The target was glutaredoxin 2 from Thermotogae: MKAFYFKNKSCSVCKAFFPKFLEICYEYNIPYEIVEVTENQEKSAQLLVFTVPTIIFLDEEGKEVKRFAQYFGTNEIRNFLDRYFTILDQKSGRR

The starting nanobody, numbered sequentially like the target, was: QVQLVESGGGLVQPGGSLRLSCAASGFTISNYIVAWFRQAPGKEREGVSWLSASGSKRTYVDSVKDRFTISRHNANNTVYLQMNMLKPEDTAIYYCAAVQDLSGDDVGEVDKYWGQGTQVTVSS

The two are predicted to dock like this:
Amino acid sequence: MKAFYFKNKSCSVCKAFFPKFLEICYEYNIPYEIVEVTENQEKSAQLLVFTVPTIIFLDEEGKEVKRFAQYFGTNEIRNFLDRYFTILDQKSGRR
Amino acid sequence: QVQLVESGGGLVQPGGSLRLSCAASGFTISNYIVAWFRQAPGKEREGVSWLSASGSKRTYVDSVKDRFTISRHNANNTVYLQMNMLKPEDTAIYYCAAVQDLSGDDVGEVDKYWGQGTQVTVSS
């Protein structure tokens, strides 16, 4: 799994949430990339990122499996990740 | 066949109005986050307006706030952008986009669709 964190320099919500995003990525062992949308407008547009902060999760094949935009908190992210890894463990047979 | 088709672009005078339409076919737009983007000549594509999947939240880039209104009409599977008080700076190709909003803790591939674009030109 890989995560993107989309932000810009003037976004105070992005600054406040960023440590929480890092904590979650560390807790779940998720590699991440930070995207400054004002410096990456075409990449942001092609990924359909309009608001910041936005978090996008990709699976191991690089396919988008979840996004969080505008109104989200750490609980929603953790609930998604818990379910994602539970389903992945069931498919792999590791229990 | 899945597609988004924009229409309603054209040439309009400064201060005028246009209504862009984005018709979805092959899928139901009601469960998608929908957005309008625009690309002016020689510039990167920028976000203009965004509507949540539930329809309860609307967002606009500051330069169009209070002039543009995004809406969705589920009965005809269409998204609209009402553009009022148009300025020469609004001249661009306007693109409709949709991204699937998977509910709750659902896991799956997120569908994303782009329209082909419609030209808006604001000039006297």
């Amino acid at each position: 799994m890989k995560a993107f964190y989309f932000k810009n320099k003037s976004c105070s919500v992005c600054k406040a949430f960023f440590p929480k995003f890092l904590e979650i990525c560390y807790e779940y062992n998720i590699p991440y990339e930070i995207v400054e949308v004002t410096e990456n407008q075409e990449k942001s547009a092609q990924l359909l990122v309009f608001t910041v902060p936005t978090i996008i999760f990709l699976d191991e094949e690089g396919k988008e499996v979840k996004r969080f935009a505008q109104y989200f908190g750490t609980n929603e992210i953790r609930n998604f990740l818990d379910r994602y890894f539970t389903i992945l463990d069931q498919k792999s047979g590791r229990r | 066949q899945v597609q988004l088709v924009e229409s309603g672009g054209g040439l309009v005078q400064p201060g005028g109005s246009l209504r862009l339409s984005c018709a979805a076919s092959g899928f139901t737009i009601s469960n998608y986050i929908v957005a309008w983007f625009r690309q002016a000549p020689g510039k990167e594509r920028e976000g203009v307006s965004w509507l949540s999947a539930s329809g309860s939240k609307r967002t606009y880039v500051d330069s169009v706030k209070d002039r543009f209104t995004i809406s969705r009409h589920n009965a005809n599977n269409t998204v609209y952008l009402q553009m009022n008080m148009l300025k020469p700076e609004d001249t661009a190709i306007y693109y409709c986009a949709a991204v699937q909003d998977l509910s709750g803790d659902d896991v799956g591939e997120v569908d994303k669709y782009w329209g082909q674009g419609t030209q808006v030109t604001v000039s006297s």

All structures and binding outcomes described here were computed, not measured.

The A98S variant showed essentially unchanged predicted binding to the target. This CDR3 position only grazed target L48 as either alanine or serine, so the added hydroxyl apparently found no partner. The starting design remained the running best.

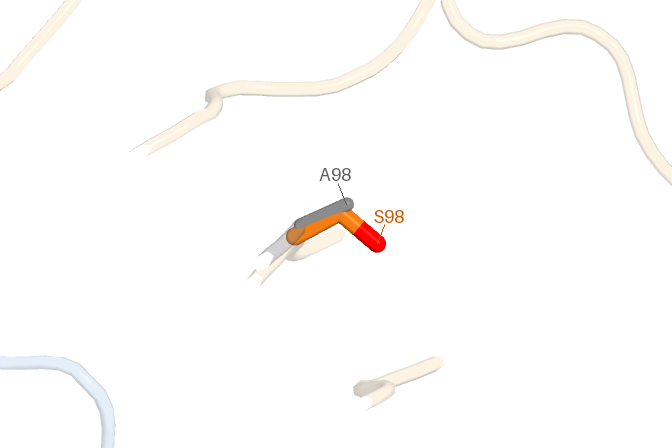
A98S in close-up, with the old side chain gray and the new one orange; target residues, blue in these views, are too distant to be drawn. Here and below, any dashes link polar atoms that lie close in one sampled model; the description keeps to bonds found in a majority of the models.

V99Y with K112Y appeared to impair predicted binding severely. In CDR3, V99 had rested against target R67, while K112 had contacted target L48 and formed a salt bridge with E64. The variant could not be placed reliably. Loss of the charge pair or crowding by the aromatic rings may have been responsible.

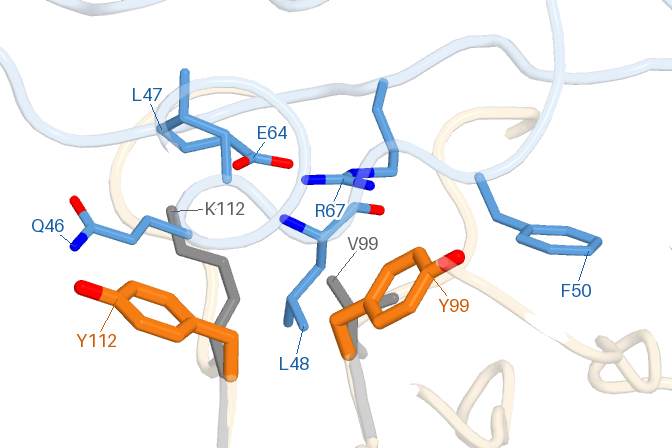
K112Y and V99Y laid onto the earlier pose, with target residues including L48, E64 and R67.

After T59S, the modelled affinity was about the same, and the mutation was not kept. Without its methyl group, this CDR2 residue lost contact with target F50. Binder I33, A35 and F37 met that ring instead, which may have compensated.

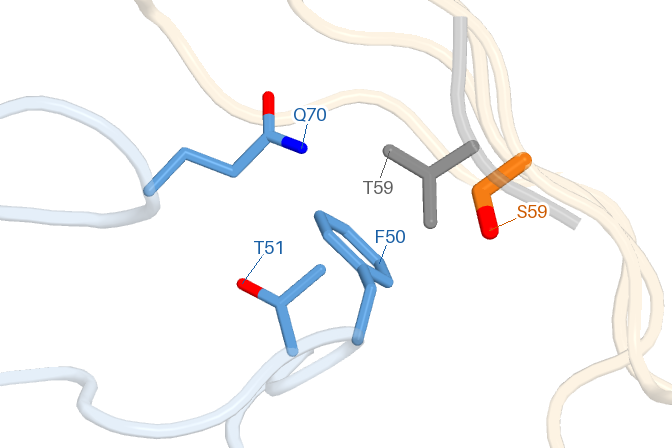
T59S with target F50, T51 and Q70.

The A97G variant was predicted to gain affinity and became the running best. Removing the methyl group at the base of CDR3 left only a marginal contact with target L48, but binder V99 now lay against that leucine. Salt bridges also formed from binder R45 to target E42 and from binder E109 to target K63. Glycine may have given L48 room to settle into the binder's surface.

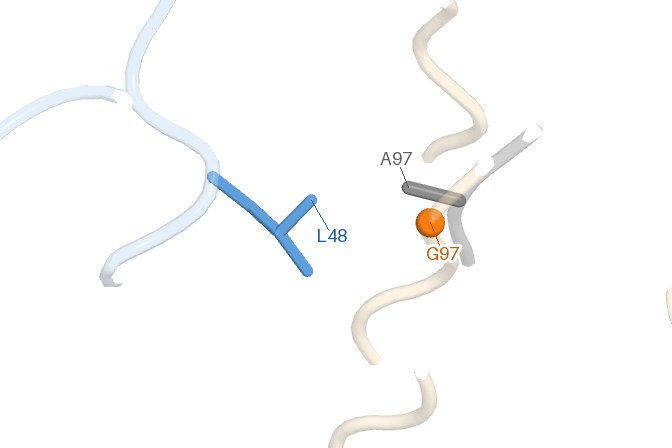
A97G with target L48.

Variant D105A behaved in the model much like the running best and was not retained. The CDR3 aspartate had only brushed target N79, F80 and R83, whereas alanine sat against N79. The negative charge seemed to contribute little in this design.

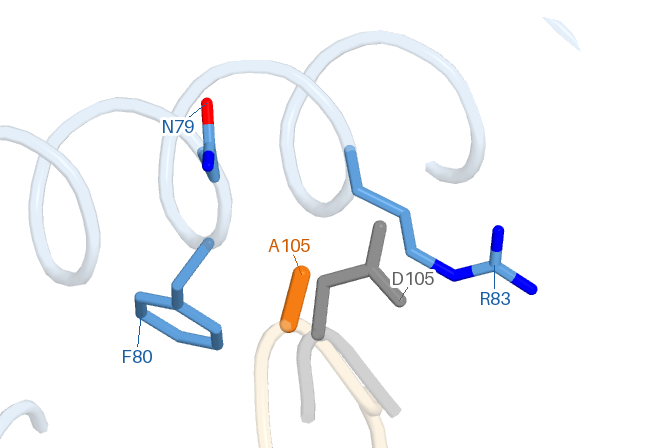
D105A with target N79, F80 and R83.

The variant combining A98Q, D105R and G108T showed greatly reduced predicted binding, with no dependable placement on the target. All three CDR3 positions had been peripheral: A98 near target L48, D105 near R83, and G108 near E64 and V65. Larger residues could have distorted the loop, or the new arginine could have repelled target R83, but these effects were not separated.

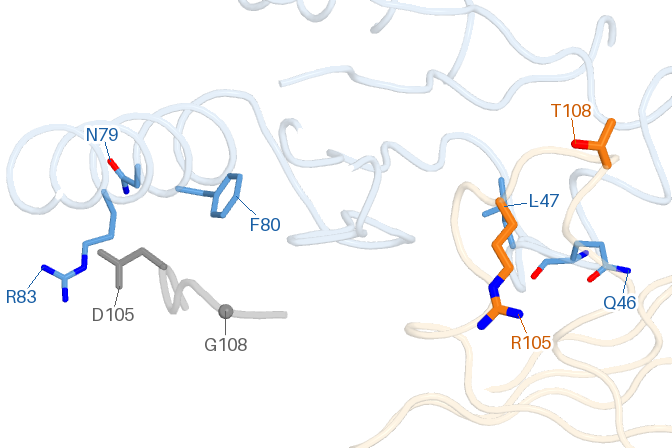
D105R and G108T laid onto the earlier pose, with target residues including N79, F80 and R83.

L102R, G104A and V110G together appeared to weaken modelled binding sharply. Binder L102 and G104 had made backbone hydrogen bonds to target K66, and V110 had paired its backbone with target E64 while resting against E64 and V65. The variant's position was too uncertain to assign contacts. Moving a glycine and removing the valine side chain plausibly disturbed the CDR3 shape that supported these bonds.

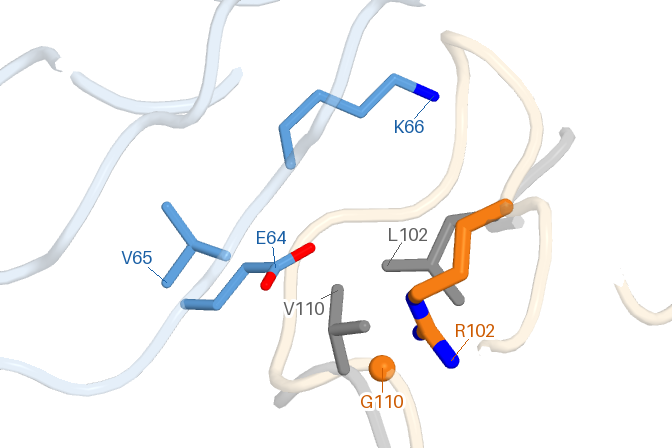
V110G and L102R with target E64, V65 and K66.

After D106Q and G108D, the computed affinity was practically the same, and neither was kept. Both CDR3 positions stayed at the fringe, with Q106 skimming target V65 and F80, and D108 skimming E64, V65 and K91. The salt bridge between binder E109 and target K63 disappeared, suggesting that it was not essential.

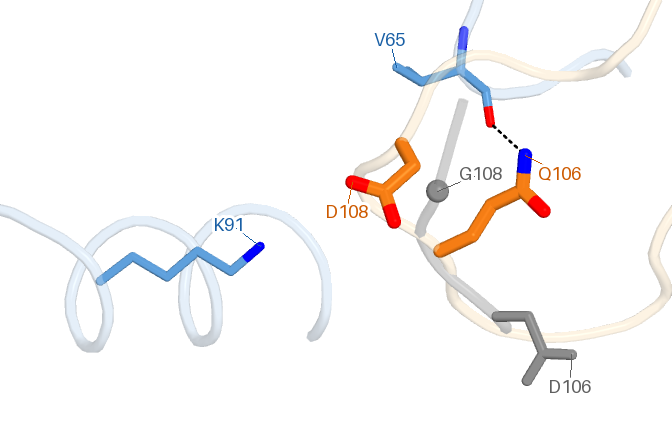
G108D and D106Q with target V65 and K91.

The V99S variant was predicted to lose affinity. Valine had fitted against target L48 and R67, whereas serine made only glancing contact with these and E64. This single mutation suggested that the site needed enough nonpolar bulk to reach the leucine and, presumably, the hydrocarbon part of the arginine.

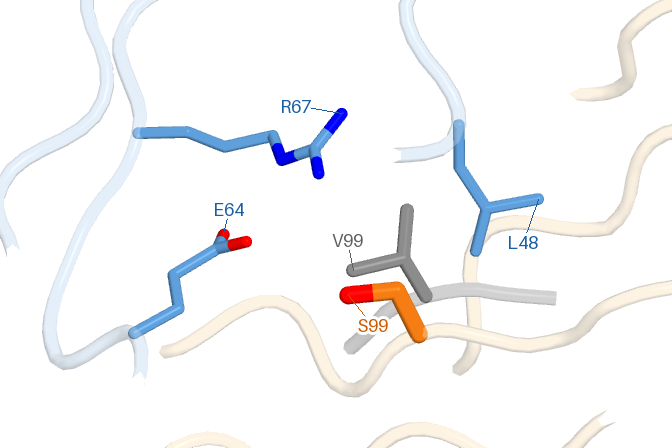
V99S with target L48, E64 and R67.

Variant V99Y/L102Y/E109H behaved as a severely compromised binder in the prediction, which gave it no credible position. Previously, binder V99 had contacted target L48 and R67, L102 had hydrogen-bonded to K66 through its backbone, and E109 had paired with K63. Both variants carrying V99Y had now fared very poorly, consistent with a space too small for tyrosine, although neither tested it alone.

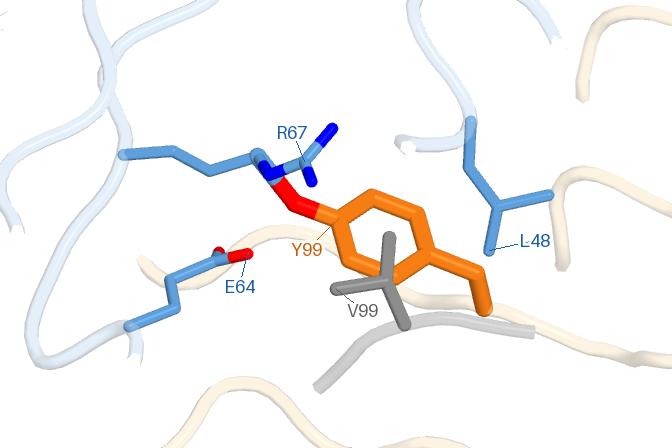
V99Y with target L48, E64 and R67.

The S103P/Y113L variant showed little change in predicted binding and was set aside. In CDR3, P103 made a backbone hydrogen bond to target K66, which serine had only grazed, and D106 gained one as well. Binder L113 came within slight reach of target L48, where tyrosine had made no stable contact. These additions brought no clear advantage.

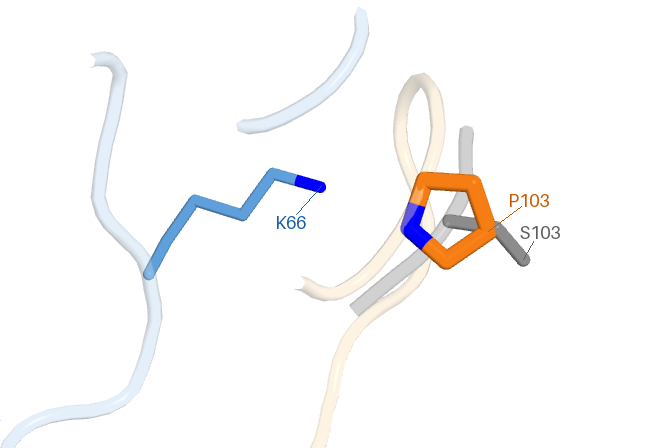
S103P with target K66.

S56D with V107F appeared to improve modelled binding, and both were carried into the running best. Position 56 in CDR2 stayed clear of the target. In CDR3, F107 occupied the same patch as valine, formed by the helical target residues F80, R83, Y84 and I87. Binder D106 gained a backbone hydrogen bond to target K66 and a salt bridge with R83, and G108 paired its backbone with target V65. The larger ring probably filled this mostly hydrophobic patch better and steadied the loop, although it was not tested without S56D.

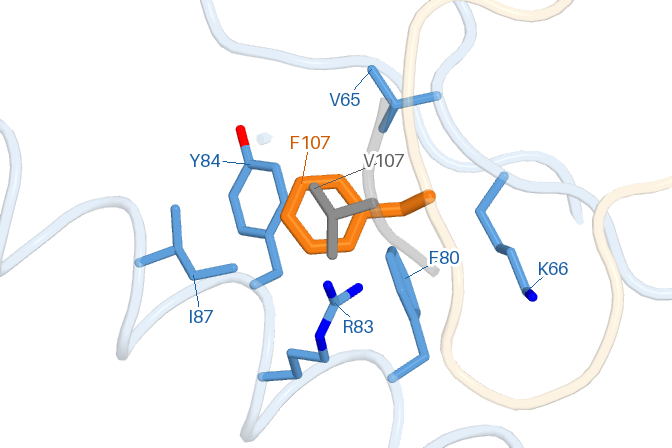
V107F with target V65, K66, F80, R83, Y84 and I87.

After S103D, G104R and D106Y, the expected affinity was lower. Binder position 103 still only brushed target K66, but R104 lost the hydrogen bond that glycine had made to it, and Y106 lost both the K66 bond and the R83 salt bridge. The pairing of binder G108 with target V65 also vanished, as did contacts with target N79 and L47. The pattern suggested that much of CDR3 had loosened.

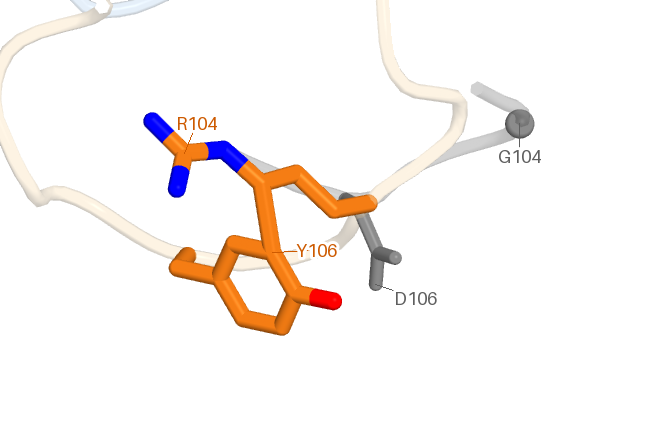
D106Y and G104R, with the old binder laid onto the new pose and no target residue near enough to be drawn.

The D105Y/D106W/F107Y variant was predicted to lose much of its affinity and could not be located with confidence. Binder D105 had contacted target N79, D106 had engaged K66 and R83, and F107 had filled the helical patch. Three consecutive large aromatics may have overcrowded the site, while also removing a salt bridge and bringing a hydroxyl to a largely nonpolar surface.

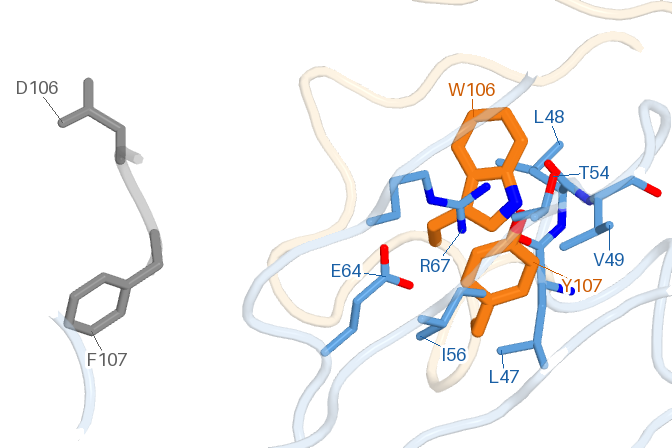
F107Y and D106W laid onto the earlier pose, with target residues including L47, L48, V49, E64 and R67.

Variant W50I/G97V behaved as a much weaker binder in the model. In CDR2, isoleucine kept the tryptophan's contacts with target F50 and T51 but no longer reached Q70. Binder V97 pressed on target L48, while K112 lost target L47 and W114 lost Q46. New contacts with target E42, T51 and V65 did not compensate. Either the missing indole or the added bulk beside L48 could have shifted the fit.

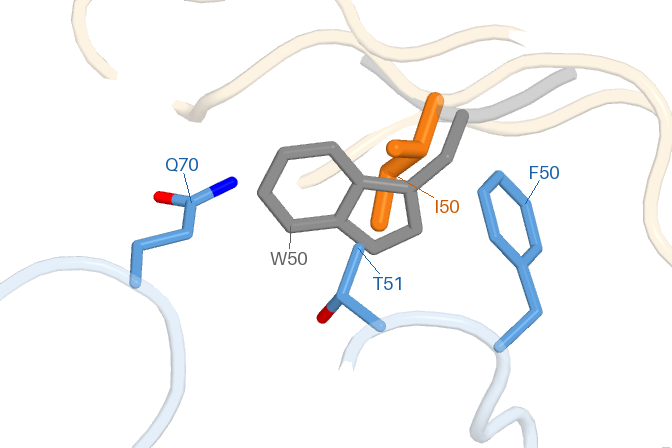
W50I with target F50, T51 and Q70.

The T59N variant showed reduced predicted binding. Asparagine lost the threonine's contact with target F50, although binder K57 gained a hydrogen bond to target Y71. Serine had lost the same contact at no evident cost in an earlier background. The difference may have been that other binder residues took up F50 then, whereas none newly did so here.

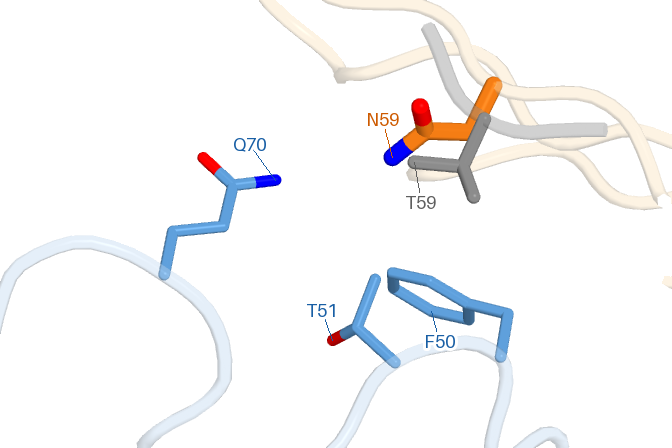
T59N with target F50, T51 and Q70.

V99L with G108P appeared to impair computed binding heavily, leaving the binder's placement unresolved. Binder V99 had lain against target L48 and R67, and G108 had been paired with the backbone of target V65. Proline lacks an amide hydrogen and restricts the backbone, so it may have broken that pairing. Leucine may also have fitted the valine's space poorly.

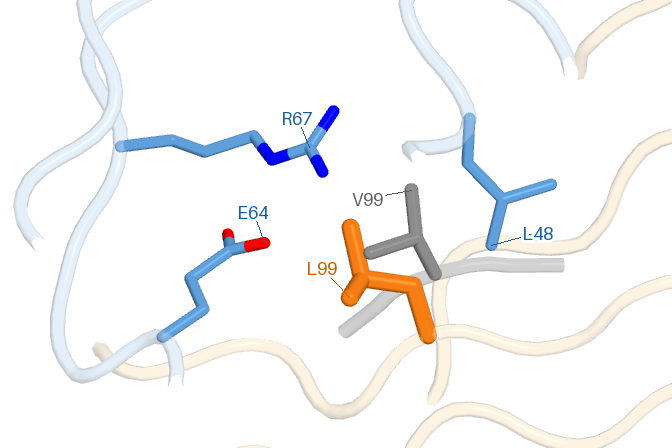
V99L with target L48, E64 and R67.

After G97A, L102K and Y113V, the predicted affinity was far lower. Binder A97 again lay against target L48, and V113 lost the tyrosine's faint contact with it. K102, G104 and D106 all lost their backbone hydrogen bonds to target K66, and D105 left target N79. Charge repulsion between binder K102 and target K66 was one possible cause, in keeping with the poor result that included L102R. The return to alanine also reversed a favorable mutation.

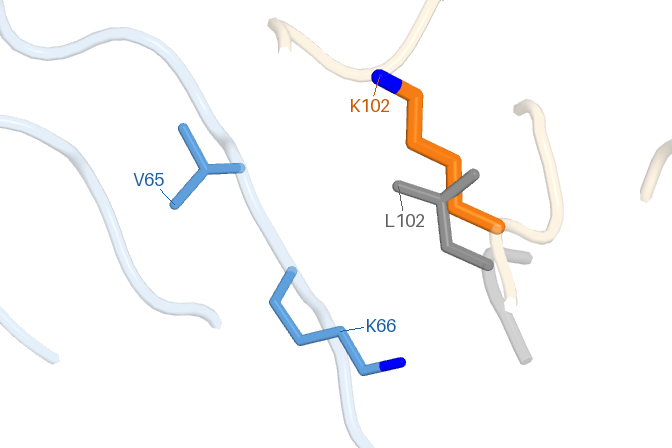
L102K with target V65 and K66.

The N31T/L102Y/E109P variant was predicted to gain affinity and became the running best. Position 31 in CDR1 made no stable target contact before or after. Binder Y102 preserved the backbone hydrogen bond to target K66, P109 grazed only E64 where glutamate had also brushed K63 and V65, and F107 gained contact with target V65. Proline may have stiffened CDR3 in a suitable shape, but the contacts did not identify which mutation helped. L102Y was evidently tolerated, which pointed to its companions in the earlier V99Y/L102Y/E109H variant as the likelier problem.

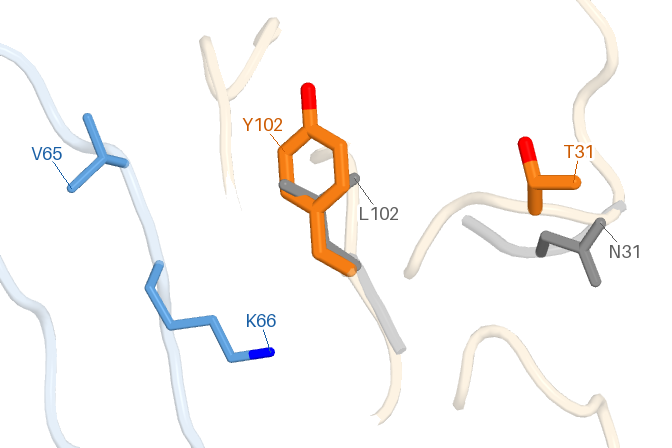
L102Y and N31T with target V65 and K66.

This variant was the best overall, with a confidently modelled interface and far better predicted binding than the starting design. It carried N31T, S56D, A97G, L102Y, V107F and E109P: QVQLVESGGGLVQPGGSLRLSCAASGFTISTYIVAWFRQAPGKEREGVSWLSASGDKRTYVDSVKDRFTISRHNANNTVYLQMNMLKPEDTAIYYCGAVQDYSGDDFGPVDKYWGQGTQVTVSS

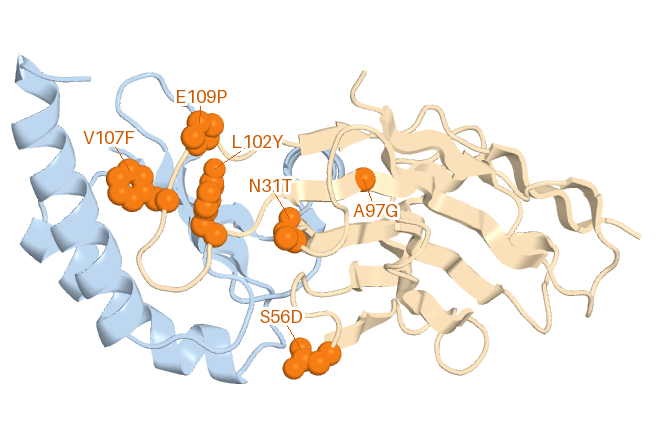
The whole final complex, with the target pale blue, the binder pale orange and side chains that differ from the start as orange spheres.

Overall, the predictions favored a binder that enclosed target L48 with F37, V99, K112 and W114 while leaving room at position 97, where glycine outperformed alanine. Valine suited binder position 99: serine appeared too small or polar, and every variant with leucine or tyrosine there fared very poorly, though always alongside other mutations. The designs that held up also kept binder W50 against target F50 and Q70, and a small hydroxyl-bearing residue at position 59 rather than asparagine.

Along target E64 to K66, the predictions favored backbone hydrogen bonds from binder positions 102, 104, 106, 108 and 110. These went with an uncharged, bulky residue at 102, glycine at 104 and 108, and valine at 110. The favored design also set phenylalanine 107 against target F80, R83, Y84 and I87, flanked by salt bridges from binder D106 to target R83 and from binder K112 to target E64. On the evidence of combined mutations, the changes to avoid were positive charges near target K66 or R83, proline at binder position 108 and large aromatics at 105 and 106.